# Designing a minibinder against a Microbacterium DUF5655 protein

This site on the DUF5655 domain-containing protein from Microbacterium poses a problem of mixed chemistry. Its strands and flanking loops set aromatic and aliphatic side chains among charged and polar ones, so a binder must cover greasy surface without stranding polar groups. Nothing here has been measured: the structures and all effects on binding are model predictions.

Target sequence: MVGMDAQSLFPGPLETVYCALREHVLALDDGVIEEFKKTQVSFGLARKFVWLTPLTKTNALLVIDLWHQHEDPMVRTVIRYRPDKFTHQIEVRTADEIDEVSRLGWLEEAAAWGRNDRPNDAGS

Starting design: NEAYADYVARKMAEIIEDQFEQEYGEVSVEVLPKERISDDTFLYDLAVYDKNGNVVDYIKLPVPLEEQ

The 68-residue binder meets the target mainly through its first helix and fourth strand. Substitutions always refer to the binder. Each variant is built on and compared with the current lead, initially the starting design.

## 1. D18P, P62G and V63A

This variant is predicted to bind far worse and is set aside. No reliable pose emerges. The binder's Asp18 had formed salt bridges with target Lys37 and Lys48 and a hydrogen bond to Trp51, while strand positions 62 and 63 only grazed the target. Proline removes the charge and probably distorts the helix, though the strand substitutions may contribute.

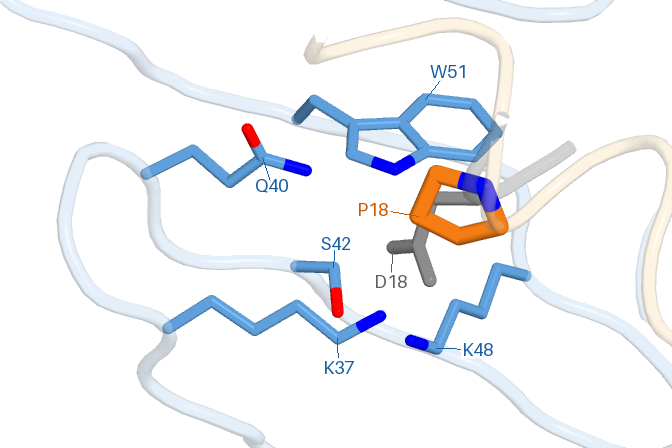
D18P overlaid on the earlier pose near target Lys37, Lys48 and Trp51, with the old side chain gray, the new one orange and target residues blue. In every panel, a dashed line is a polar contact in that particular model; the discussion ignores those that don't recur across predictions.

## 2. E14Q, I15R and E21D

These helix substitutions are predicted to destabilize the complex severely, and the lead stands. Binder Ile15 had rested against target Trp51, Thr53 and Val63, with Glu14 hydrogen-bonded to target Thr39 and Glu21 paired with target Lys37. The new arrangement is uncertain, but forcing arginine's charge onto a largely nonpolar patch is a plausible cause.

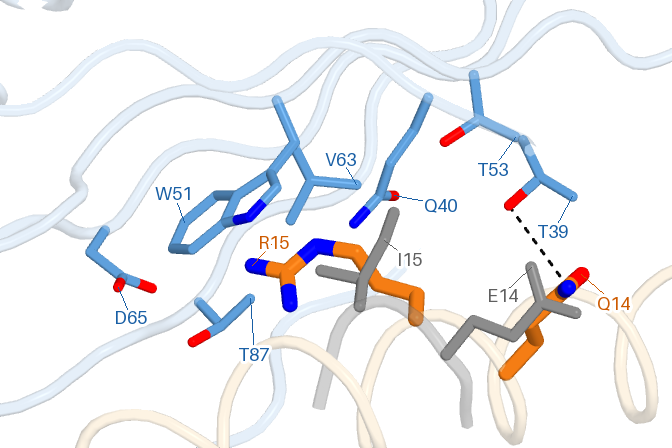
I15R and E14Q near target Thr39, Trp51, Thr53 and Val63.

## 3. Q19H

Histidine at this helix position is predicted to bind worse, so Gln19 stays. The glutamine lies against target Trp51 and Tyr81 and hydrogen-bonds to Asp65, Tyr81 and Thr87. Histidine keeps most of this but loses the bond to Tyr81, suggesting that a flexible amide suits these polar groups better than a rigid ring.

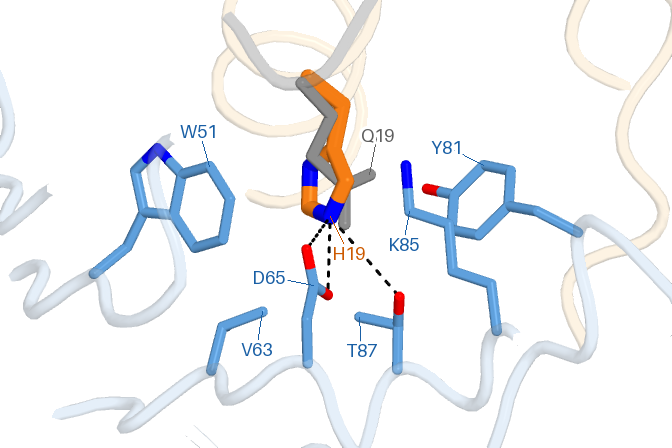
Q19H among target Trp51, Asp65, Tyr81 and Thr87.

## 4. M12R and D18N

The pair is predicted to bind much worse and is dropped, with no dependable pose to inspect. Binder Met12 had covered target Leu61, Val63 and Gln89, a mostly greasy surface ill suited to arginine. Asparagine preserves the shape of Asp18 but not its charge, which complements the target lysines. Either substitution could be responsible.

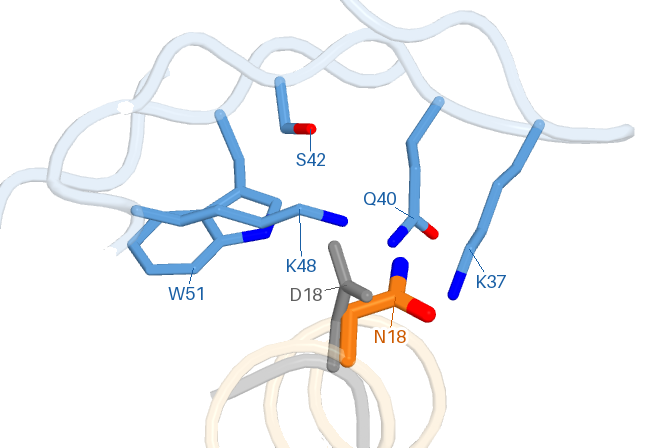
D18N overlaid on the earlier pose near target Lys37, Lys48 and Trp51.

## 5. I15Y, P62L and Q68K

This variant is predicted to bind about as well as the current lead and is not adopted. Binder Tyr15 still covers target Trp51 and Val63, and its hydroxyl reaches Asp65 and Thr87. The backbone of terminal Lys68 bonds to target Glu91 and Arg93, while Leu62 remains peripheral. However, binder Tyr7 and Lys11 lose their hydrogen bonds to the target's Thr53 to Leu55 stretch, so gains and losses may cancel.

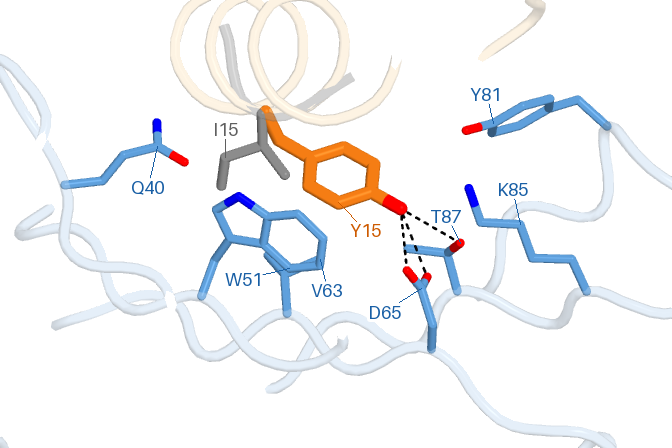
I15Y near target Trp51, Val63, Asp65 and Thr87.

## 6. E14D and D57Q

Together these are predicted to stabilize the complex, and the variant becomes the current lead. The shorter Asp14 keeps the hydrogen bond to target Thr39, and neighboring Ile15 now also touches target Gln40. On the binder strand, Gln57 brushes target Tyr81, where aspartate had no lasting contact. The helix may sit more snugly, but neither substitution can be credited alone.

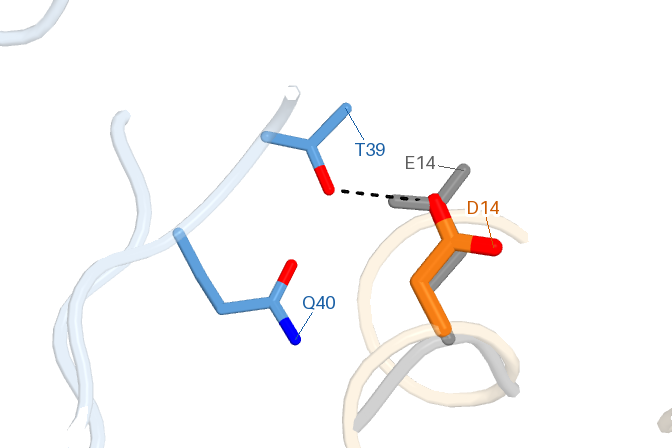
E14D beside target Thr39 and Gln40.

## 7. K11Y, Q22E and E66D

The combination is predicted to bind worse and is not kept. Binder Lys11 had hydrogen-bonded to target Thr53 and the Pro54 backbone. Tyrosine merely rests on Thr39 and Thr53, and binder Tyr7 loses its bond to the target's Leu55 backbone. Glu22 keeps the contact with target Arg47, and Asp66 withdraws from the like-charged target Glu91. Weaker polar attachment of the helix may outweigh that relief.

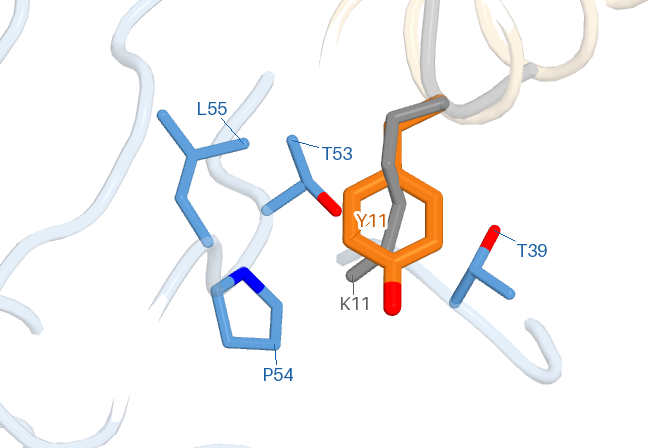
K11Y near target Thr39, Thr53, Pro54 and Leu55.

## 8. D14P, I15D and Q22R

A large predicted destabilization rules this variant out, and its pose cannot be trusted. Each substitution carries a possible cost. Proline interrupts the helix and removes the side chain bonded to target Thr39, aspartate puts charge against target Trp51 and Val63, and arginine faces target Arg47.

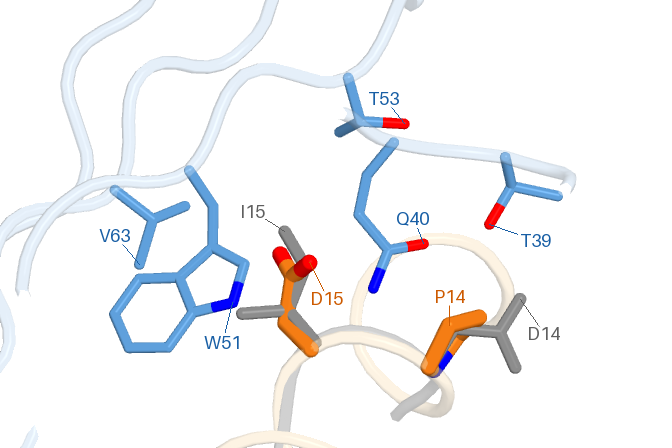
I15D and D14P overlaid on the earlier pose near target Thr39, Trp51 and Val63.

## 9. E67P

Proline in the binder's tail is predicted to bind better and is carried forward. Glu67 had no persistent partner, whereas Pro67 lies against target Thr56, and binder Gln68 settles onto target Arg76 and Glu91. Stiffening the tail and removing an acid near Glu91 may both help. The gain comes despite losing the contact of binder Met12 with target Leu61 and the backbone bond from binder Pro64 to target Arg76.

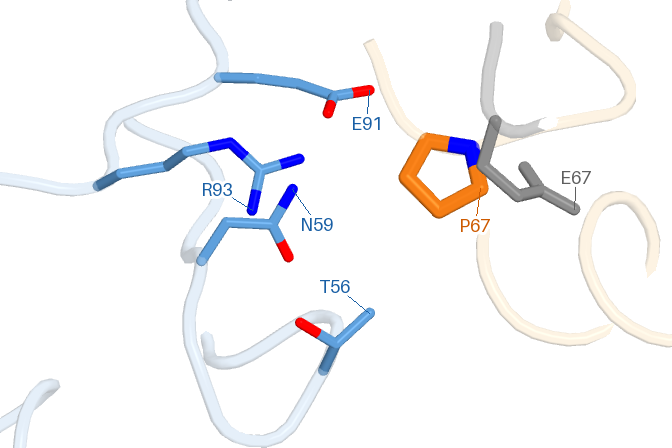
E67P near target Thr56, Asn59, Glu91 and Arg93.

## 10. F20W and I59W

The double tryptophan variant is predicted to bind far worse, leaving the lead unchanged. Both rings reach target Tyr81, as the old side chains did, but strand position 59 no longer touches target Ile79. Lost aliphatic packing and crowding are possible explanations, although the contact changes look small for such a drop.

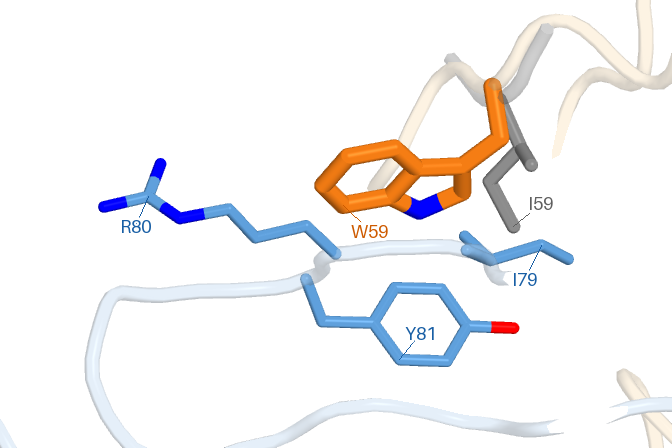
I59W beside target Ile79, Arg80 and Tyr81.

## 11. Y4E, E21D and I59L

These substitutions are predicted to destabilize the complex greatly and are discarded. Binder Glu4 gives up tyrosine's light contacts with target Leu55, Thr56 and Glu91. Asp21, apparently too short, loses the salt bridge to target Lys37. Leu59 keeps target Tyr81 but loses Ile79, as tryptophan did, hinting that isoleucine's branched shape matters, though the effects cannot be separated.

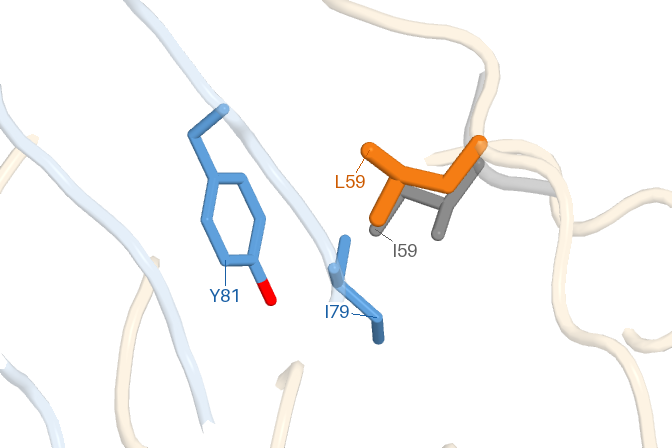
I59L beside target Ile79 and Tyr81.

## 12. Q22E

Predicted binding is essentially unchanged, and the current lead stays. Glutamate lies against target Arg47 just as glutamine did. No salt bridge appears despite the opposite charges, which may explain why this helix position gains nothing.

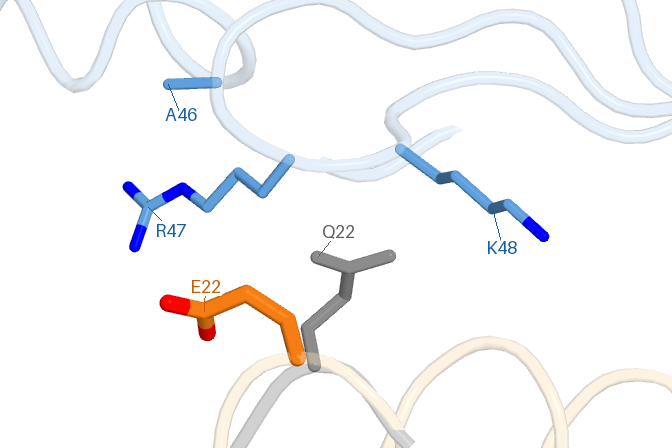
Q22E near target Ala46, Arg47 and Lys48.

## 13. M12S, D14Q and D18W

This set is predicted to bind far worse and is rejected. Binder Trp18 spreads across target residues from Glu35 to Trp51, but the salt bridges to Lys37 and Lys48 are gone. Ser12 hydrogen-bonds to target Gln89 while uncovering Val63, and Gln14 keeps the bond to target Thr39. Broader contact seems a poor substitute for charge pairing and nonpolar fit.

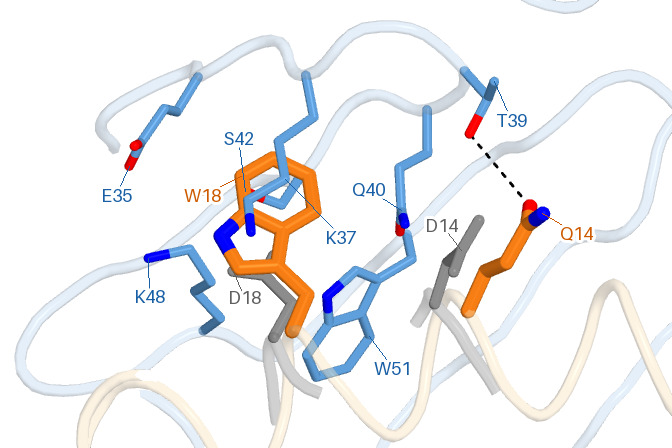
D18W and D14Q near target Lys37, Thr39, Gln40, Lys48 and Trp51.

## 14. Q57Y

Tyrosine is predicted to leave stability about the same, so Gln57 remains. The new ring meets target Tyr81 and hydrogen-bonds to its backbone, a fuller contact than glutamine's. Binder Gln68 meanwhile slips off target Arg76, which may offset the gain.

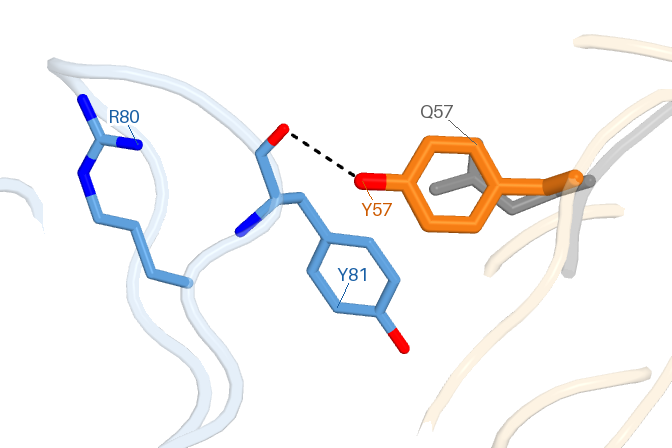
Q57Y beside target Arg80 and Tyr81.

## 15. K11R, F20H and Q22E

The variant is predicted to bind better and takes over as the current lead. Binder Arg11 rests on target Thr39, giving up lysine's bonds to Thr53 and Pro54, and binder Tyr7 now bonds to that Pro54 backbone. His20 keeps phenylalanine's contact with target Tyr81, which binder Gln57 now meets more fully. Glu22 stays on target Arg47. Since Q22E alone made little difference, the gain probably involves position 11, position 20 or both.

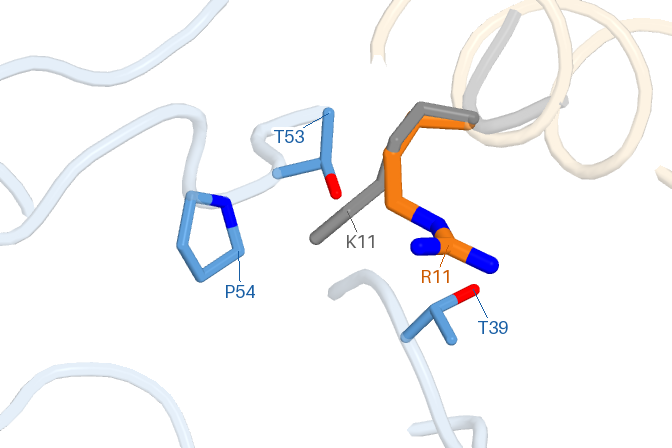
K11R near target Thr39, Thr53 and Pro54.

## 16. D18Q

This single substitution is predicted to destabilize the complex sharply, so Asp18 is retained. Glutamine loses the salt bridges to target Lys37 and Lys48 and the bond to Trp51, turning to Thr39 and Gln40 as the binder shifts position. This isolates position 18 and suggests that its carboxylate anchors the helix, even with the target's like-charged Glu35 nearby.

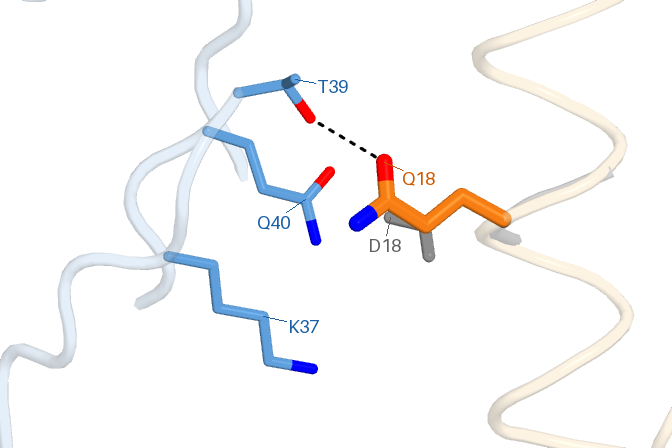
D18Q, with the old binder overlaid on the new pose, near target Lys37, Thr39 and Gln40.

## 17. R11L, H20F and V56I

These are predicted to bind worse and are not taken up. Binder Leu11 touches target Thr39 and Thr53, Phe20 stays on target Tyr81, and strand residue 56 remains off the interface. Binder Ile15 loses target Gln40, and binder Gln57 loses target Tyr81. Like tyrosine earlier, leucine removes the positive charge at position 11, which may matter, but neither was tested alone.

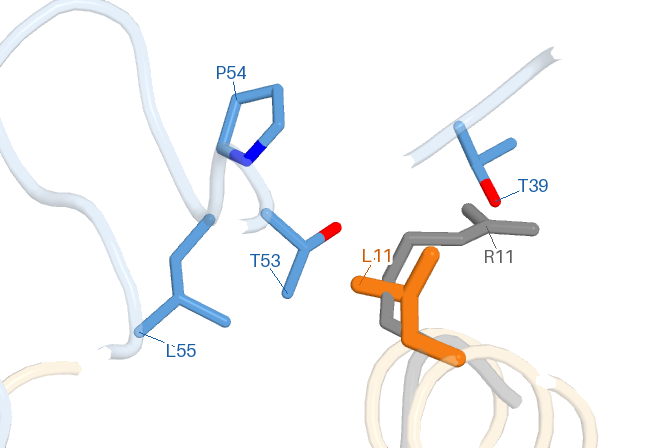
R11L near target Thr39, Thr53, Pro54 and Leu55.

## What the predictions favor

The best design is variant 15, carrying K11R, E14D, F20H, Q22E, D57Q and E67P. It is predicted to bind far better than the start, with a confidently modelled interface.

Final design: NEAYADYVARRMADIIEDQHEEEYGEVSVEVLPKERISDDTFLYDLAVYDKNGNVVQYIKLPVPLEPQ

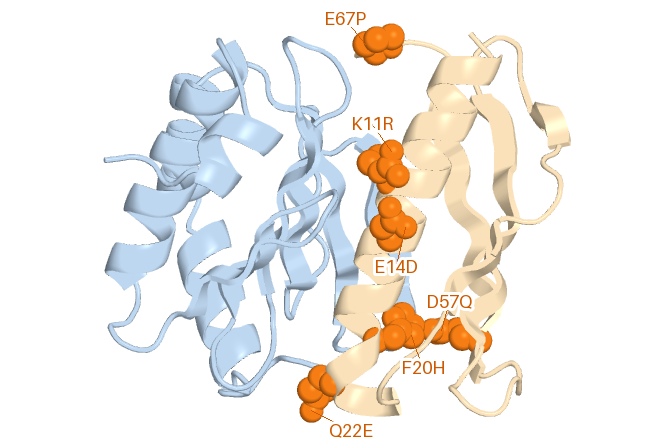
The final complex, with the target pale blue, the binder pale orange and side chains that differ from the start as orange spheres.

The predictions favor a helix carrying Asp18 between target Lys37 and Lys48, and Gln19 bonded to target Asp65, Tyr81 and Thr87. Single substitutions support both. Binder positions 12 and 15 appear to need hydrophobic bulk over target Val63 and Trp51, with tyrosine tolerated at 15 in one combination. Proline is favored at 67, against target Thr56.

Evidence from combined substitutions points to a basic residue at 11, aspartate at 14 for target Thr39, glutamate at 21 to reach target Lys37, and isoleucine at 59 across target Ile79 and Tyr81. Histidine at 20 suits Tyr81 in the final design, while positions 22 and 57 allow some latitude.

Avoid neutralizing Asp18, placing charge at 12 or 15, putting proline within the helix, or using tryptophan at both 20 and 59. Added contact alone is no assurance of better predicted binding.